# Nanobody replacements against a Taibaiella thioredoxin-like protein

The target is a thioredoxin-like protein from Taibaiella: MTRRLAGTIYLLFILLLPFNTGAQVFTDPDKAFAAAAGNNRRVLLVFQGSDWCIPCIRLERQVLSSPRFLQFVQDSLVVLKADFPQRSKIDPALASRYDKLAASFNPEGAFPKILLLSAQQQNLATLAQTGLATEPFIAQIKALLRSYAAKM

The starting nanobody, numbered sequentially like the target: QVQLVESGGGLVQPGGSLRLSCAASGFTISDVRMGWYRQAPGKQRELVARFFNEDNTEYADSVKGRFTISGDNAKNTVYLQMNSLKPEDTAVYYCNAMIIIYSGGSRRALYWGQGTQVTVSS

Computed backbone of the complex, before any changes:
């Protein structure tokens, strides 16, 4: 009777592999783009107004923080949330970096605004619909990722 | 129409003080996040101080303890008191308003003054 130790070792290696491909969701732009470049991933840039933008708050609660979306992100994307609160405090250095992102990618000041960028900050696409339920929202992103796969 | 008019800049020696003023019209400053930004020659514009009502202030690390942002709702005016000025504080200072617009969707509109020059030199 030969015990199959090789199968147990493979399962243990799979379980011990660092599942941390880096944080999947970032607020620091430098860390987000570095993680995207290091893992050959696109960046989903999300412009939010966390304490004034009703559709942003709804999107965050219903889609962006859902287990289903977070599972999708781990395998597919880096997410960068750029927040522009009216009342809440944010680090002034971080706010200045968000102002630079908004000048480049959201000069019209639309909220929410969601873009697919390259790791080198090239604008690949703007999401046409931001008020979708989780599965159609993911489907929209997957279609865009397929459209730009050859340019990675 | 939204207008922001800065004043109070000038030439001052190191260690000196200046008070910048930003007179606002077309909106009420207590309803809006107000800020001061600065741009030194060859540098990008950077946040100096932000203010939403008196209890909600933030400062860049480089100015903490030296600069104070405040508002006078009766005059619809925001101030930046700048003490212990250093040559590194030399810049054009801009007043900023972040106004939330809900008509036609949720939008953030930024308004800027023309700027006032502050020069700290011996």

All structures and effects on binding here are computed, not measured, and may be mistaken.

## F52R and R107N

What happens when the binder takes F52R in CDR2 and R107N in CDR3? The variant ranks far lower than its parent, the best design so far, which therefore stays. In the parent, F52 rests against target Q86 and R87, and R107 against target G109. The variant has no reliable pose, but a positive charge beside target R87 may be unwelcome.

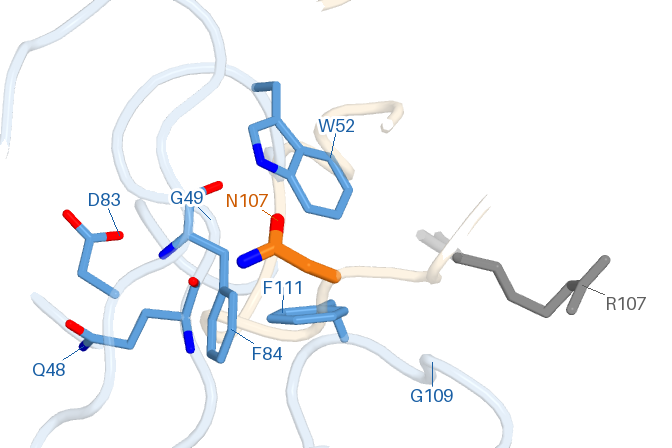
R107N, overlaid on the parent's pose near target W52, G109 and F111, with the old side chain gray, the new one orange and target residues blue. Throughout, dashed lines are the polar contacts of just the one model drawn; the text follows the consensus of the predictions, so the two can differ.

## N56W and R108L

How do N56W in CDR2 and R108L in CDR3 fare? Predicted binding is much weaker. Binder W56 keeps the hydrogen bond to target R87's backbone and adds packing on R87, S88 and K89, while binder R33 loses its bond to R87. Binder L108 still meets target W52, F84 and F111 but cannot form arginine's salt bridge with D99. Either replacement could be responsible.

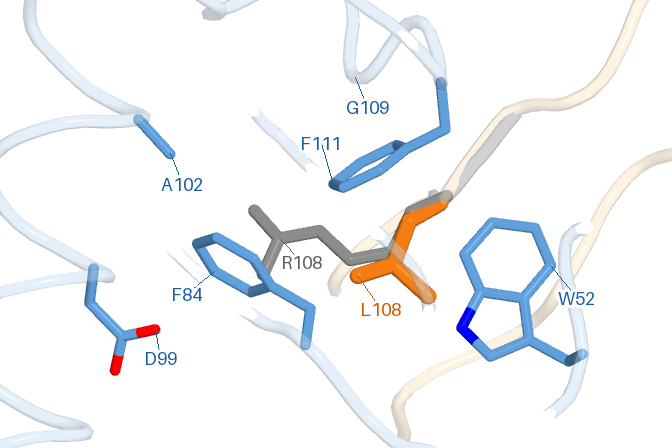
R108L among target W52, F84, D99 and F111.

## E58L, Y102D and R108K

What does E58L in CDR2 do alongside Y102D and R108K in CDR3? The variant ranks far lower. No dependable pose emerges. Binder E58 and Y102 hydrogen-bond to the backbones of target I90 and W52, respectively, in the parent. Leucine's side chain cannot make such a bond, aspartate has less reach than tyrosine, and lysine keeps arginine's charge without its flat tip.

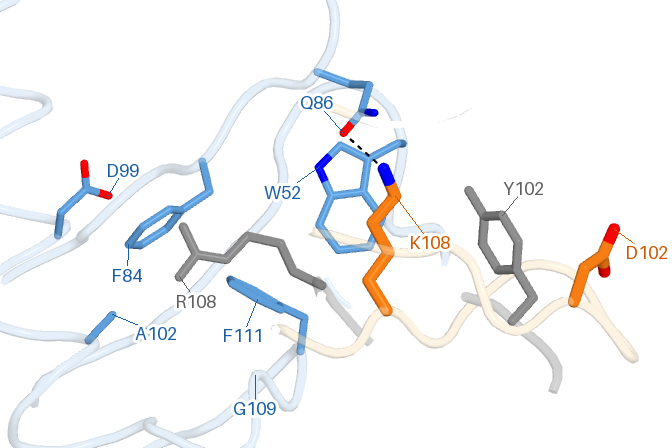
R108K and Y102D with target W52, F84, D99 and F111.

## I100S, Y102F and R107A

Can CDR3 accommodate I100S, Y102F and R107A? Together they are predicted to impair binding severely. The pose is uncertain, but each removes atoms near the target: isoleucine's bulk against W52, tyrosine's hydroxyl near W52's backbone, and most of the arginine beside G109.

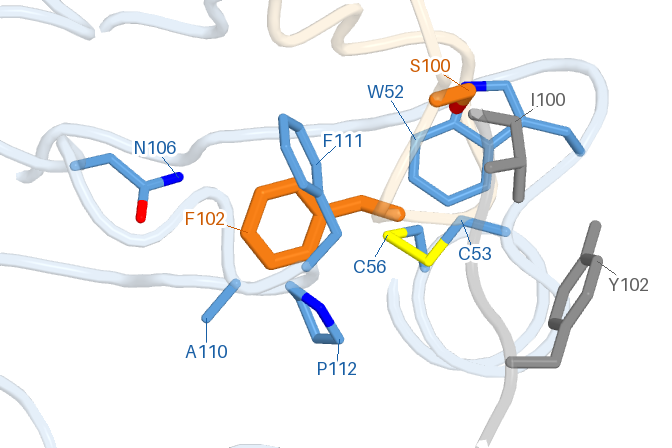
Y102F and I100S, overlaid on the parent's pose near target W52, C53 and F111.

## D31Y and S106N

What follows from D31Y in CDR1 and S106N in CDR3? The predicted effect is strongly negative. The parent's D31 and S106 use their backbones to bond to target Q86 and F111, respectively. New side chains could in principle preserve that, and with no trustworthy pose the decline is unexplained.

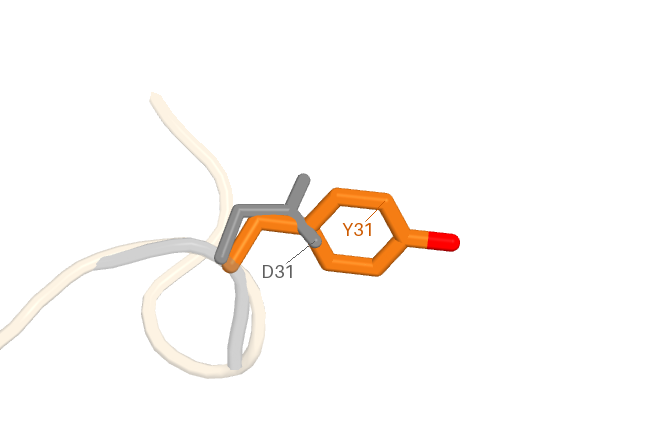
D31Y, overlaid on the parent's pose, with no target residue close enough to draw.

## Y59D, Y102L and R107K

How does Y59D in CDR2 combine with Y102L and R107K in CDR3? The variant ranks well below the parent. Binder position 59 still only grazes target P92, L102 gives up the bond to target W52, and K107 merely brushes target G109 and nearby residues. Binder R33, F52 and R108 also lose contacts with target S88, Q86 and D99, respectively, suggesting a wider loosening.

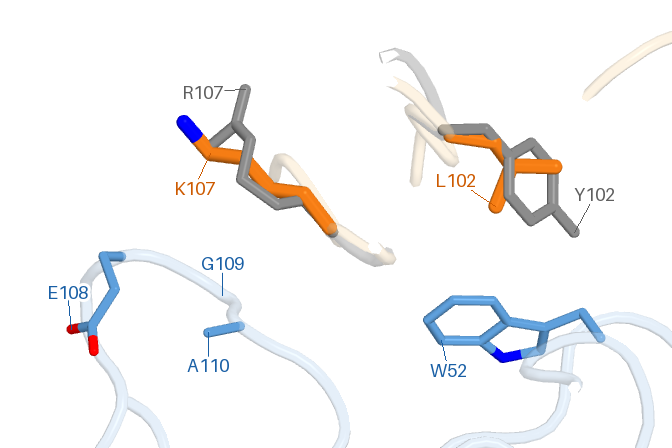
R107K and Y102L near target W52, E108 and G109.

## R33K, I100S and S106R

What about R33K in CDR1 with I100S and S106R in CDR3? They are predicted to diminish binding greatly. The model cannot place this variant confidently. The parent's R33 bonds to the backbone of target Q86, R87 and S88, a spread lysine may struggle to match. Serine also offers target W52 less surface, while arginine adds bulk beside target F111.

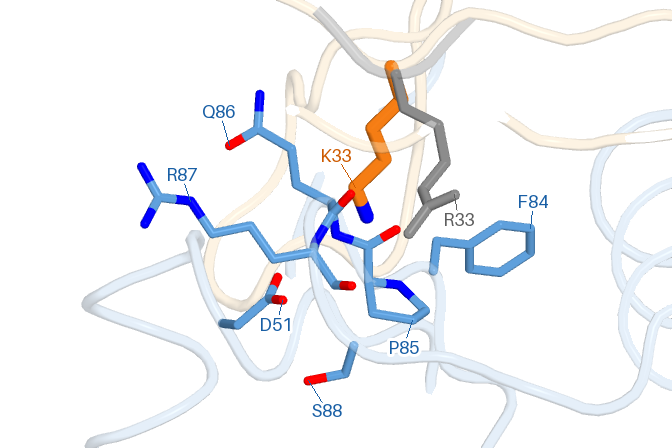
R33K, overlaid on the parent's pose beside target Q86, R87 and S88.

## F52N and T57Y

How does CDR2 respond to F52N and T57Y? Predicted binding is far weaker. Asparagine removes the ring lying on target Q86 and R87, and tyrosine enlarges a residue that only skims target K89. Lost packing or crowding is plausible, though no reliable pose confirms either.

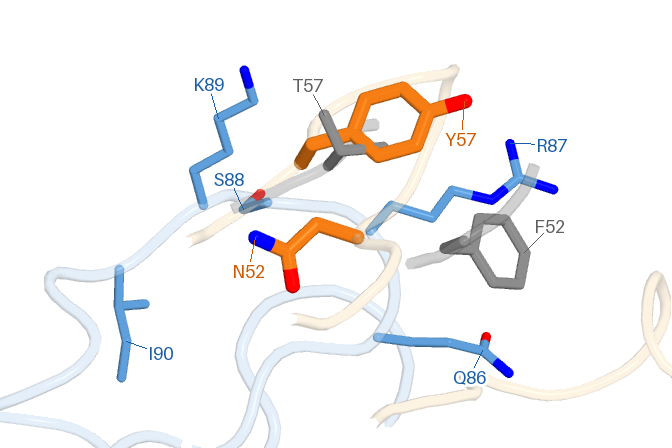
F52N and T57Y, overlaid on the parent's pose along target Q86 through I90.

## D31G and F52D

Where do D31G in CDR1 and F52D in CDR2 leave the design? It ranks far lower, with its pose unresolved. Glycine may loosen the binder backbone that bonds to target Q86. Aspartate complements target R87's charge but lacks phenylalanine's broad packing surface.

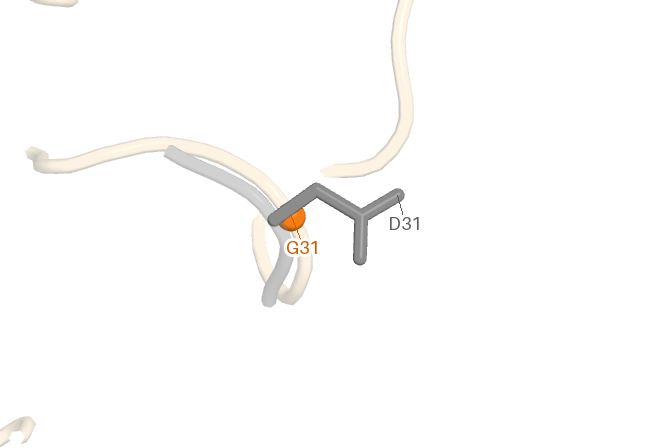
D31G, overlaid on the parent's pose, with no target residue within drawing range.

## E58Y and S106A

What comes of E58Y in CDR2 and S106A in CDR3? The predicted effect is sharply negative. Binder A106 keeps its backbone bond to target F111 and adds contact with W52. Binder Y58 lies on target K89 and P92 but loses the bond to I90. Binder R33 trades its bonds to target Q86, R87 and S88 for one to P85. The added packing apparently does not compensate.

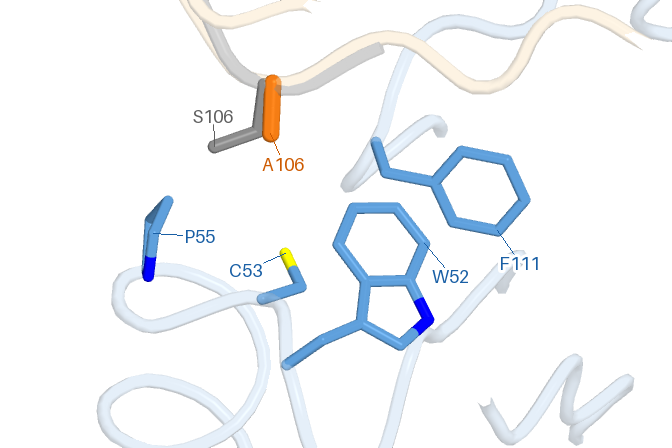
S106A beside target W52, C53, P55 and F111.

## F52T, Y59L and I100T

How do F52T and Y59L in CDR2 perform with I100T in CDR3? They are predicted to impair binding heavily. No convincing pose results. The threonines offer less nonpolar surface to target Q86, R87 and W52, which may matter more than changing binder Y59, a residue that hardly reaches target P92.

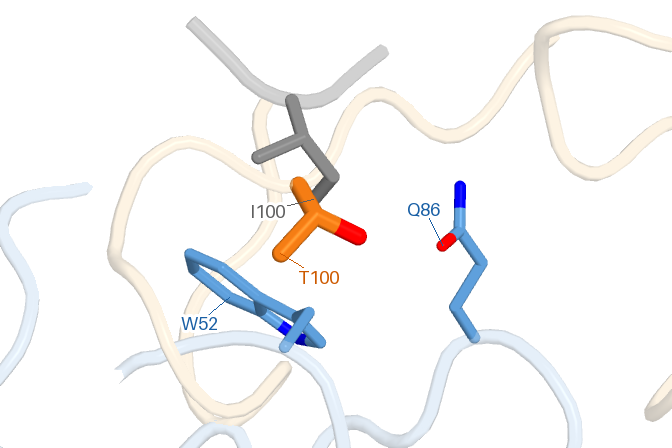
I100T, overlaid on the parent's pose near target W52 and Q86.

## Y59V and M98F

What is the effect of Y59V in CDR2 and M98F in CDR3? The variant ranks much lower and lacks a dependable pose. A rigid ring may fit against target Q86 less easily than flexible methionine. Valine could also alter CDR2's shape, despite the parent's marginal contact with target P92.

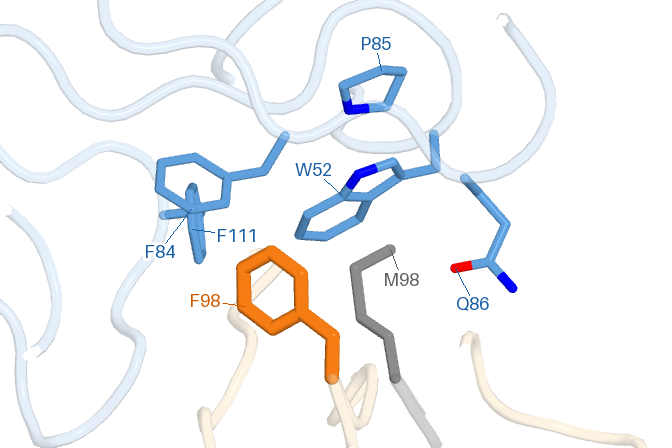
M98F near target W52, F84, Q86 and F111.

## D31S, F52W and Y102L

What happens with D31S, F52W and Y102L, one in each CDR? Predicted binding is much weaker. Serine removes a charge where the binder's backbone meets target Q86, tryptophan enlarges the ring against Q86 and R87, and leucine lacks a hydroxyl for target W52. An uncertain pose leaves the cause open.

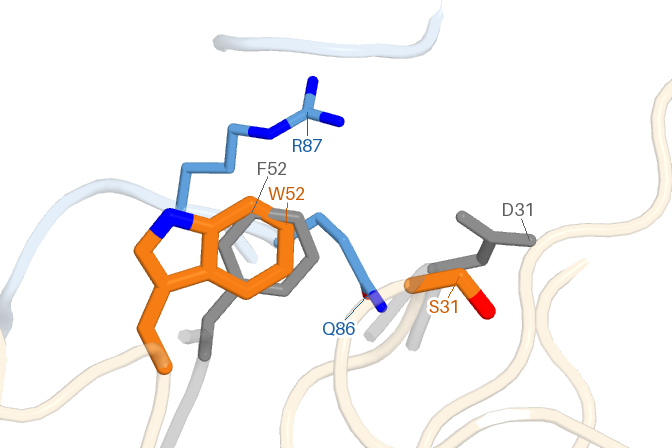
F52W and D31S with target Q86 and R87.

## Y102T and R108M

How does CDR3 take Y102T and R108M? The pair is predicted to improve binding, and this variant becomes the parent. Binder M108 retains the packing on target W52, F84 and F111 and the backbone bond to G109, and binder I100 gains contact with target Q86. The salt bridge to target D99 disappears, and binder T102 only brushes W52, so neither that bridge nor tyrosine's bond appears essential.

Flexible, nonpolar methionine may suit this aromatic patch. Leucine made the same contacts in a low-ranking variant, but the accompanying replacements differ, so methionine cannot take sole credit.

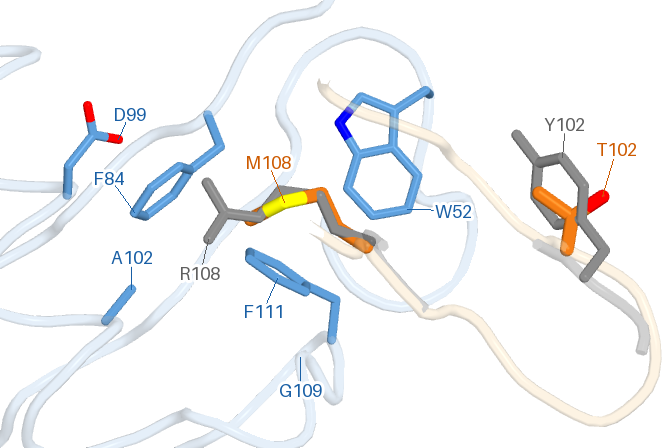
R108M and Y102T with target W52, F84, D99 and F111.

## I100S, S106T and R107V

What do I100S, S106T and R107V do to this CDR3? The variant ranks far below its parent, with no reliable pose. Serine shrinks a residue now touching both target W52 and Q86. Threonine and valine branch close to the backbone and might disturb the loop beside target F111 and G109.

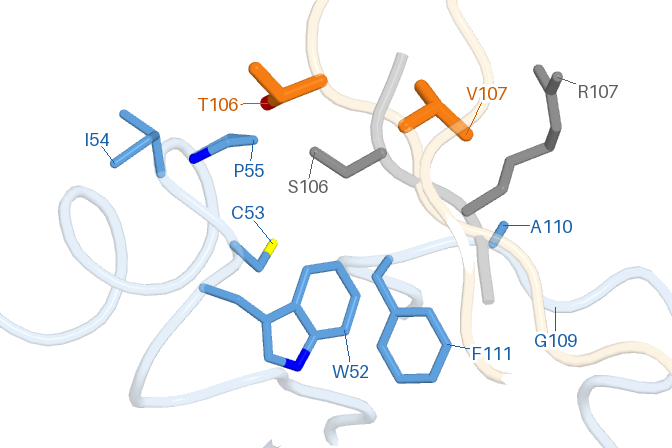
S106T and R107V near target W52, C53, G109 and F111.

## R50M and S106P

How do R50M in CDR2 and S106P in CDR3 compare with the parent? Predicted binding is stronger, and both are carried forward. Binder M50 settles against target I90, a nonpolar partner that arginine only grazed. Binder P106 adds packing on target C53 and P55 while keeping the backbone bond to F111, which proline can accept through its carbonyl. Its ring may also steady the loop.

Elsewhere, binder E58 gains a salt bridge to target K89, while binder R33 and I100 lose contacts with Q86. Neither replacement is tested alone.

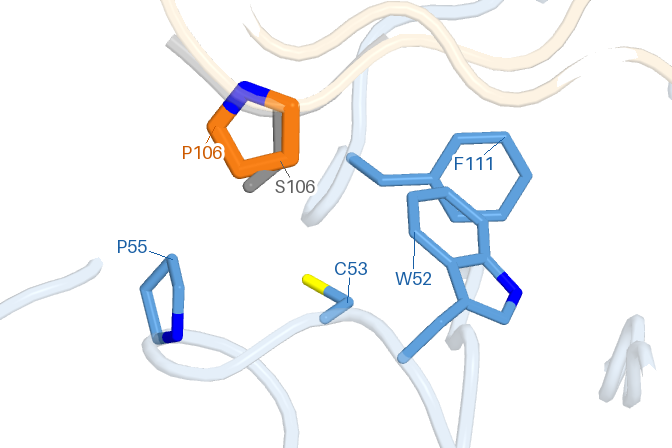
S106P beside target W52, C53, P55 and F111.

## E58S, A109L and L110H

What results from E58S in CDR2 with A109L and L110H in CDR3? They are predicted to boost binding, and all three are kept. Binder S58 gives up the salt bridge to target K89 but hydrogen-bonds to I90's backbone and still touches P92. Binder H110 forms a hydrogen bond to target D99, which leucine scarcely reached. Binder L109, replacing an alanine with no steady contact, only skims target E108 and G109. The new hydrogen bonds plausibly help, though their contributions cannot be separated.

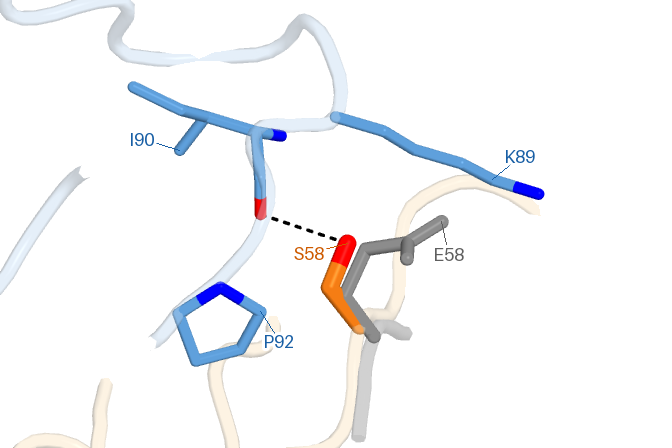
E58S beside target K89, I90 and P92.

## The resulting design

The best design carries R50M, E58S, Y102T, S106P, R108M, A109L and L110H. It ranks far higher than the starting nanobody, and its modelled interface is confident.

Its sequence is: QVQLVESGGGLVQPGGSLRLSCAASGFTISDVRMGWYRQAPGKQRELVAMFFNEDNTSYADSVKGRFTISGDNAKNTVYLQMNSLKPEDTAVYYCNAMIIITSGGPRMLHYWGQGTQVTVSS

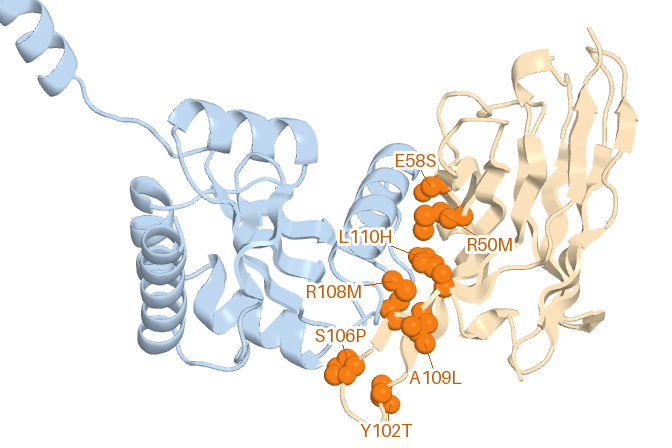
The final complex, with the target pale blue, the binder pale orange and side chains that differ from the start as orange spheres.

## What the target wants

The predictions favor nonpolar cover for the target's W52, F84 and F111 patch, supplied by binder I100 and M108, with compact P106 against target C53 and P55. The backbone at binder positions 106 and 108 should stay placed to bond with target F111 and G109.

Along the target's Q86 to P92 stretch, they favor binder F52's ring, R33 and flexible M98 beside Q86, nonpolar M50 against I90, and a small hydrogen-bonding residue at 58. Target D99 takes hydrogen bonds from binder H110 and framework Y37, while framework L47 and Q44 meet target P92, S96 and K100. Salt bridges to target D99 and K89 appear dispensable.

The predictions argue against replacing binder D31, F52 or R107, shrinking I100 to a polar residue, or putting leucine or tyrosine at 58. Every such variant ranks far lower, although each also carries other replacements, so these cautions remain inferences.